Scientist: The target is a bacterial NlpC/P60 domain-containing protein: MHWINNYLHKPWKAYARGTDYYDCWGLVIVVLQRHFNMTERQHLDVKSKDANAMTEAFYREIFSGNWKKQKTPENGSVAVCWKSDNGKNRVHHVGVYLTLEGGGILNARESRGVSFDHLSTFKSAFNKVEFYGKHLHSRMA

The starting minibinder is: QSARELVREFMPDLTEKDVDILSKAVEQAYKNGGRVSFDAELIDFFEKNPDAIAALKKVVLKYAAENQ

This is the structural model for those sequences.
Amino acid sequence: MHWINNYLHKPWKAYARGTDYYDCWGLVIVVLQRHFNMTERQHLDVKSKDANAMTEAFYREIFSGNWKKQKTPENGSVAVCWKSDNGKNRVHHVGVYLTLEGGGILNARESRGVSFDHLSTFKSAFNKVEFYGKHLHSRMA
Amino acid sequence: QSARELVREFMPDLTEKDVDILSKAVEQAYKNGGRVSFDAELIDFFEKNPDAIAALKKVVLKYAAENQ
């Protein structure tokens, strides 16, 4: 039984970091910590419905060196999902890429909680989806 | 060396407006233990200049070393 079953169908809640609720940012952090050996402490409350806050959090991860852009996703890559917001590109959603079932995104949405969405269907919801590897997370989970 | 001079050294092709944006970010980071504040103006700069993040990190580190 794959470990994602511990997350699937958990309801969405703003600022939630498990075990019973997640938001999009919270799910990514918990999954990376539990299954992809992320050791960096994450103390900042990130409001997943605030695109400016999400974008600031993204740049903090890039600037710290925690996330590096990848041409192709790997198991445990962070999917960073961009939309145009008043003529400016902002991060609206994040998830974790897994190679399971030909590749998909484990993610938490307000409308449906935690789901695993096939990559092709997932990408259509955004202007751009980029993938980022953690400095140390290339190890098998 | 001032924050403006370091920004110009590492990123020589910036407009005056962009030098001002980055210089403020460097000075704020110095005052905040090396942590950069990614306000909307700085985010907009990096949207247009995605490769400049590495250069800004070098400027922040060098400015801190020179002003210790």

Colleague: All structures and binding effects here are model predictions, not experimental findings.

Scientist: With the starting binder as our reference, does F38->Y + K57->V undermine what it already does well?

Colleague: Yes, predicted binding suffers badly. In the reference, binder F38 rests against target E56, Y59, R60 and F63, while binder K57 touches F63 and hydrogen-bonds to its backbone. The variant cannot be placed reliably, so its contacts are unknown and neither mutation can be singled out.

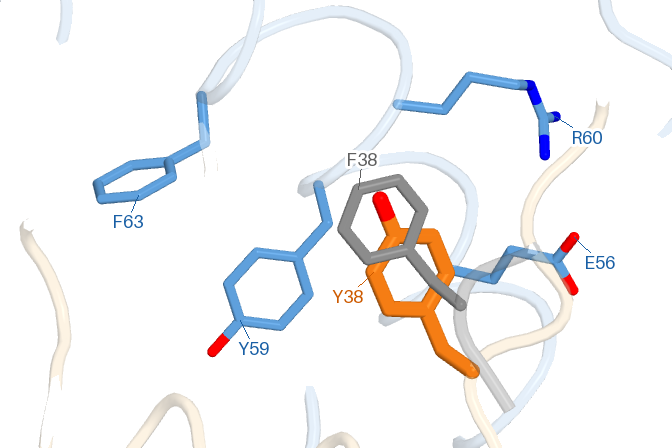
Binder F38->Y, old side chain gray and new orange, with target E56, Y59, R60 and F63 in blue. Throughout, dashed lines are the polar contacts of just the one model drawn; a bond that most other predictions lack is treated as absent in the text.

Scientist: Does the I43->W + L56->M variant lose or gain affinity?

Colleague: It loses predicted affinity. Tryptophan keeps isoleucine's contacts with target T55, E56, Y59 and R90 and adds N52, while methionine still meets F63. However, binder F38 loses target E56, binder F46 loses target Y59, and binder E47 loses its hydrogen bond to the target's N89 backbone. The bulky ring may be displacing its neighbours.

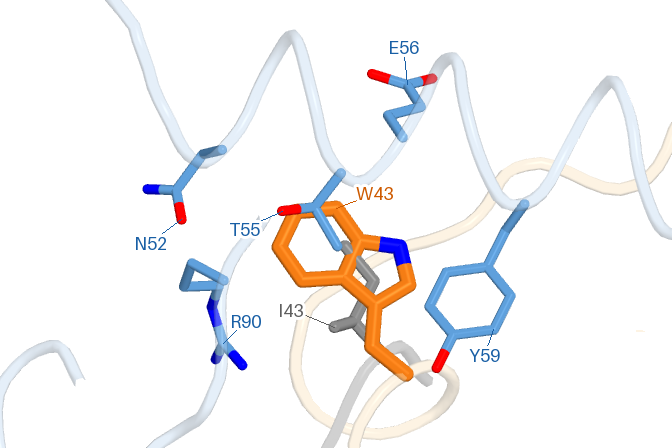
Binder I43->W with target N52, T55, E56, Y59 and R90.

Scientist: Which direction does affinity move with L56->F + K57->E?

Colleague: Downward, in the model. Both positions still touch target F63, but the hydrogen bond to its backbone disappears. Glutamate's side chain cannot donate that bond as lysine's does, a plausible cause, although this round doesn't separate the mutations.

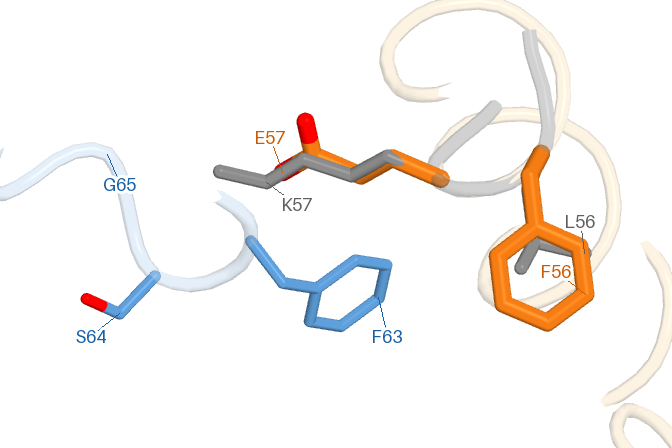
Binder L56->F + K57->E with target F63, S64 and G65.

Scientist: Explain briefly how F46->I + L56->K changes binding.

Colleague: It severely erodes predicted binding, leaving no trustworthy arrangement of the complex. In the reference, binder F46 lies against target Y59, and binder L56 against target F63. Removing one ring and putting a charge beside another probably suits this hydrophobic patch poorly.

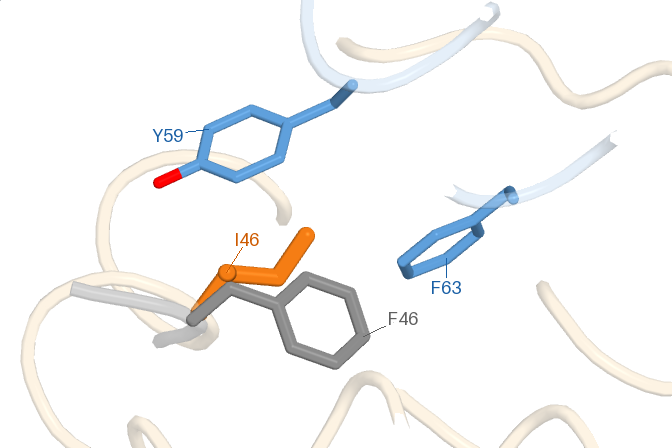
Binder F46->I with target Y59 and F63.

Scientist: After A40->L + E47->Y, does the binder hold on more or less avidly?

Colleague: More avidly, the model suggests, and this becomes the reference. Alanine only grazed target R90, whereas leucine reaches N52. Tyrosine gives up glutamate's hydrogen bonds to target N89 but lies against W82, N89 and K128, hydrogen-bonding to K128 and, through its own backbone, to Y59. The broader packing from the pair seems to outweigh the losses, which include binder D44's packing against target K88.

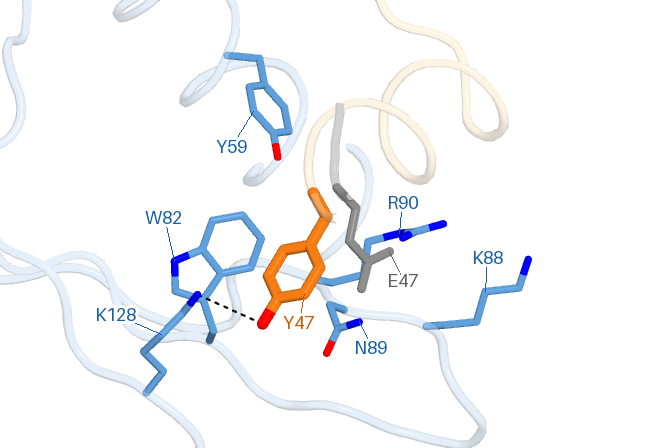
Binder E47->Y with target Y59, W82, N89 and K128.

Scientist: Is R35->Q + Y47->K a favourable change?

Colleague: No, it is predicted to be very unfavourable, with no dependable placement on the target. Glutamine removes the binder's positive charge near target R60, which might ease repulsion. But lysine replaces the ring that met target W82, N89 and K128 with a positive charge in an already basic region, a likely liability.

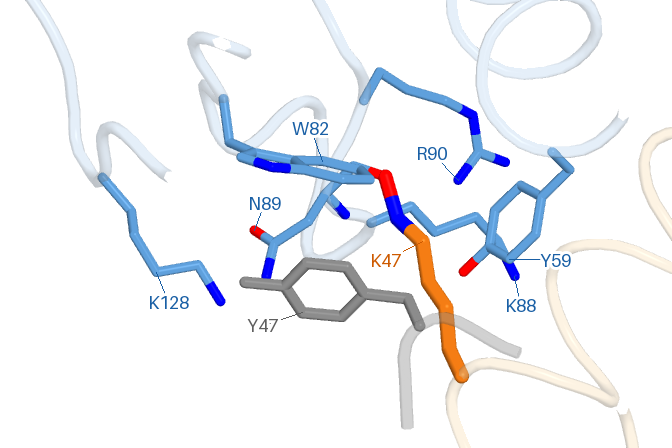
Binder Y47->K with target W82, K88, N89, R90 and K128.

Scientist: Does Y47->A + K57->R undermine the reference?

Colleague: Yes, modelled binding falls sharply. Arginine preserves lysine's contacts with target F63, which binder V60 now touches too. Alanine keeps the backbone hydrogen bond to target Y59 but cannot reach W82, N89 or K128, so the missing ring is the likelier cause.

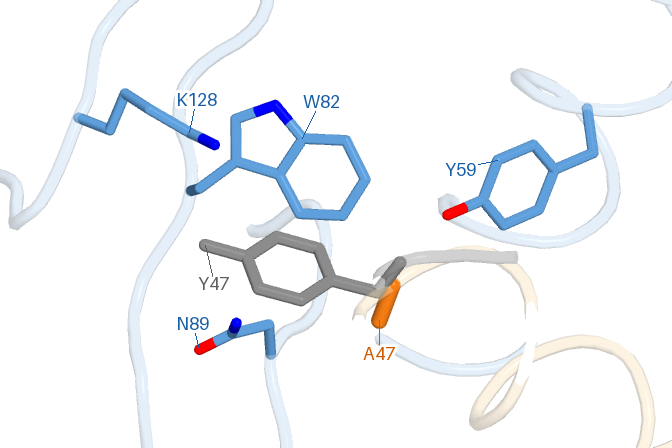
Binder Y47->A with target Y59, W82, N89 and K128.

Scientist: Is affinity lost or gained with L40->F + A64->G?

Colleague: Lost, by prediction. Phenylalanine meets target N52 as leucine does, and binder position 64 has no lasting contact either way, so the contacts don't explain it. Glycine might destabilize the binder's fourth helix.

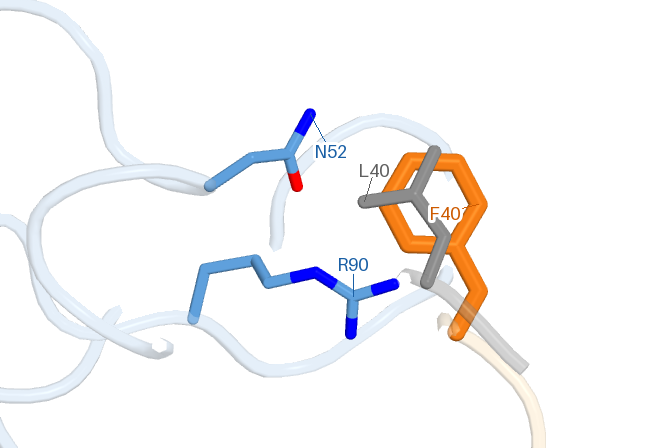
Binder L40->F with target N52 and R90.

Scientist: Which way does affinity go with I43->M?

Colleague: Upward, in the prediction, so M43 joins the reference. From the binder's third helix, it touches the same target residues as isoleucine: T55, E56, Y59 and R90. The contacts alone give no reason, but a flexible, unbranched chain may settle among them more comfortably.

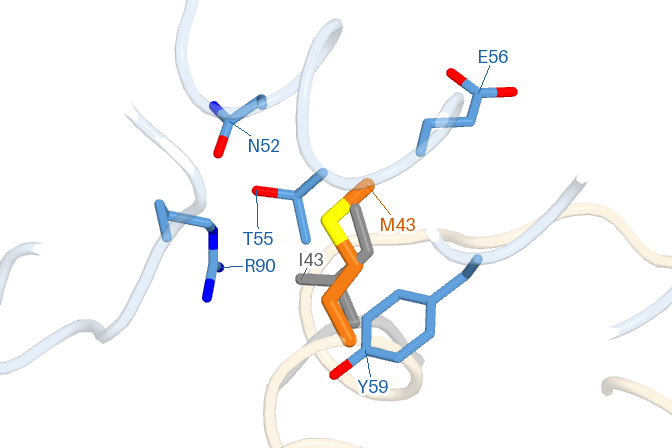
Binder I43->M with target N52, T55, E56, Y59 and R90.

Scientist: What does L56->F + L61->F do to binding?

Colleague: It boosts predicted binding, and both mutations are carried forward. Binder F56 keeps leucine's contact with target F63, while position 61 remains without a regular partner. Binder M43 gains target N52, and binder V60 gains target F63. Aromatic packing or a resettled fourth helix could be responsible. The result also points to K57->E as the problem in the earlier pairing with F56.

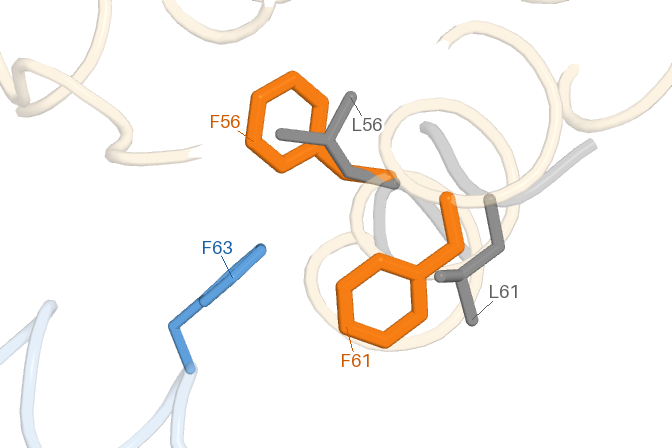
Binder L56->F + L61->F with target F63.

Scientist: After F38->M, is binding more or less avid?

Colleague: Less avid, as modelled. This loop position keeps target E56, Y59 and F63 but loses R60, and binder V36 loses its backbone hydrogen bond to that arginine. The previous round's new contacts vanish too, although binder F46 gains target F63. The flat ring seems to brace the loop better than methionine can.

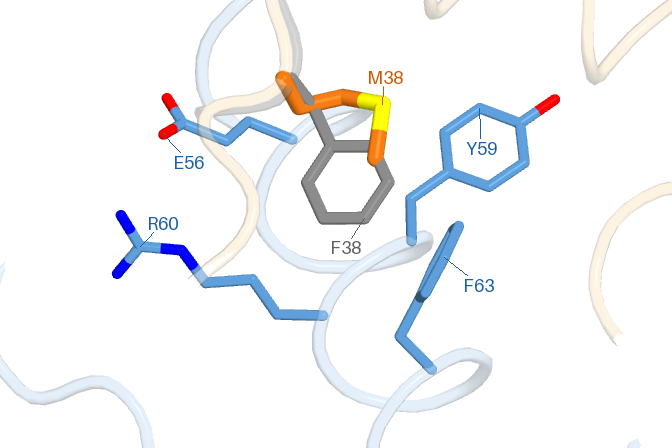
Binder F38->M with target E56, Y59, R60 and F63.

Scientist: Would S37->N + F56->Y be favourable?

Colleague: No, the prediction is strongly unfavourable, and the binder shifts. Its position 37 has no stable contact before or after, and position 56 lets go of target F63. Binder V36 loses target R60 and F63, and binder F38 loses target E56, while binder L40 picks up target T55, Y59 and R90. Tyrosine's hydroxyl may be hard to bury, though asparagine could also disturb the loop.

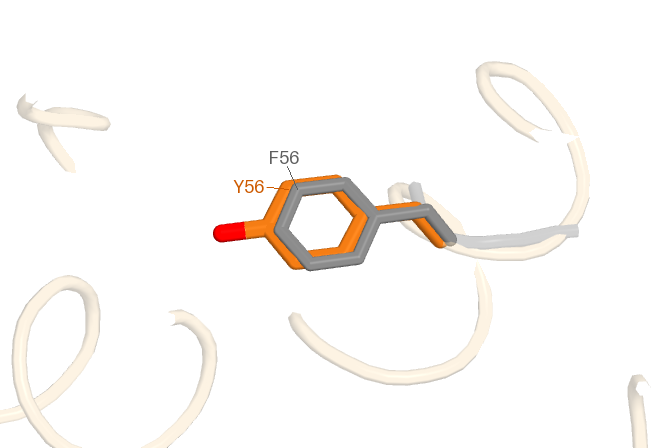
Binder F56->Y, with the old binder laid onto the new pose and no target residue close enough to draw.

Scientist: Does Y47->Q undermine what the reference does well?

Colleague: Yes, the expected loss is large. Glutamine touches target N89 and hydrogen-bonds to its backbone and to R90, but the contacts with W82, K128 and Y59 go. Binder V36, F38 and M43 also lose contacts. As a lone mutation, this shows tyrosine's importance directly: new polar bonds apparently cannot replace its ring.

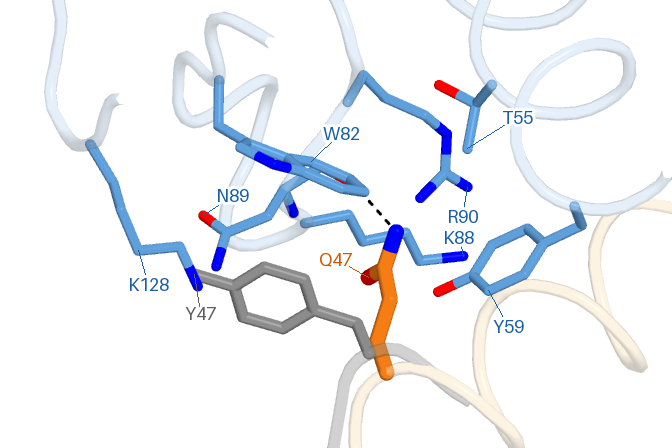
Binder Y47->Q with target Y59, W82, N89, R90 and K128.

Scientist: Does V36->W + L40->E lose or gain affinity?

Colleague: Neither; predicted affinity is about the same, and the reference stays. Tryptophan keeps valine's contacts with target R60 and F63. Glutamate still meets target N52 and adds salt bridges to K88 and R90. Binder F38 and F46 gain contacts, while binder V60 loses target F63. The cost of stripping water from the charges may offset the bridges.

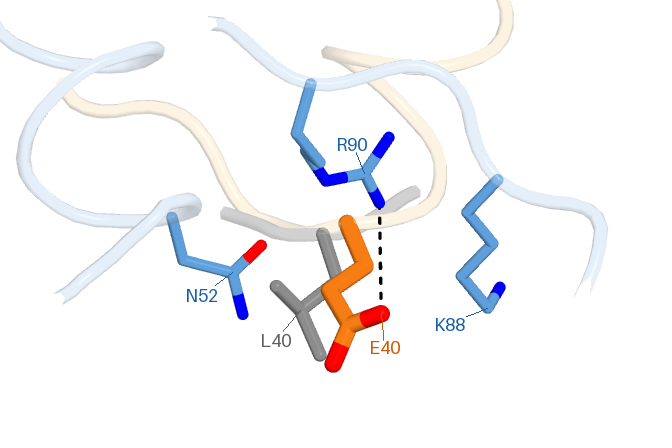
Binder L40->E with target N52, K88 and R90.

Scientist: Where does affinity move with R35->G + K57->E?

Colleague: Downward, the model says. Glycine removes a like charge near target R60, but also arginine's packing against it. Glutamate again forfeits the hydrogen bond to the target's F63 backbone. Binder V36 loses target R60 and F63, and binder M43 loses target R90, though binder F46 gains target F63. Either mutation could contribute.

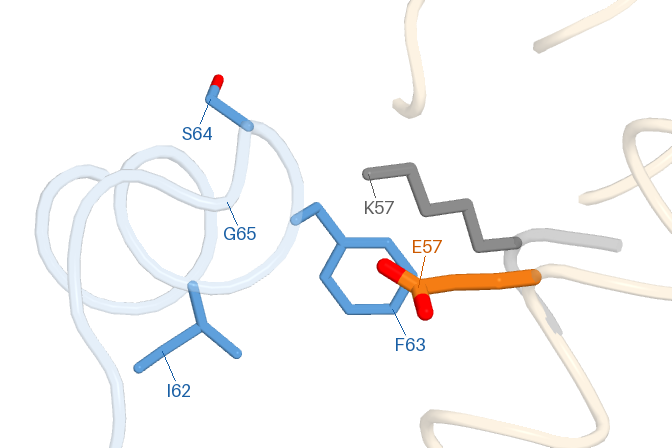
Binder K57->E with target I62, F63, S64 and G65.

Scientist: How does R35->W + F38->Y change binding?

Colleague: It greatly erodes predicted binding, and the binder sits differently. Its position 35 leaves target R60, and its position 38 leaves target E56, Y59, R60 and F63. Both rounds containing Y38 fare very poorly, suggesting the hydroxyl doesn't fit, but neither isolates it.

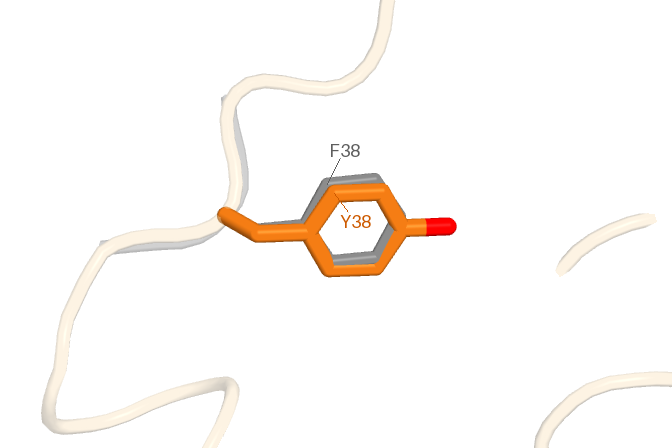
Binder F38->Y, with the old binder laid onto the new pose and no target residue near enough to show.

Scientist: Which design is best overall?

Colleague: The one carrying A40->L + I43->M + E47->Y + L56->F + L61->F. It has a confidently modelled interface and is predicted to bind far better than the start: QSARELVREFMPDLTEKDVDILSKAVEQAYKNGGRVSFDLELMDFFYKNPDAIAAFKKVVFKYAAENQ

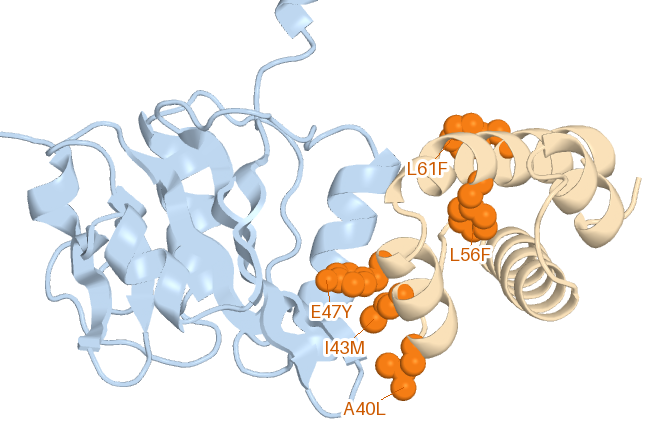
The whole final complex, target pale blue and binder pale orange, with side chains that differ from the start as orange spheres.

Scientist: What does this target want from a binder?

Colleague: The predictions favour hydrophobic cover over target Y59 and F63, supplied by binder V36, F38, F46, I53, F56 and V60. Single mutations make the clearest case for three binder choices: phenylalanine at 38, flexible methionine at 43, and tyrosine at 47, facing target W82, N89 and K128. Leucine at 40 and phenylalanine at 56 and 61 are supported only in pairs. Around that core, the favoured design keeps a hydrogen-bond donor at binder 57 for the target's F63 backbone, and a salt bridge from binder D44 to target R90.

Above all, the predictions argue against removing the binder's rings at 38 and 47. With less certainty, because the mutations came paired, they disfavour tyrosine at 38 or 56, tryptophan at 43, isoleucine at 46, lysine at 56 and glutamate at 57. Extra salt bridges bring no evident gain, so close packing around the target's aromatic residues comes first.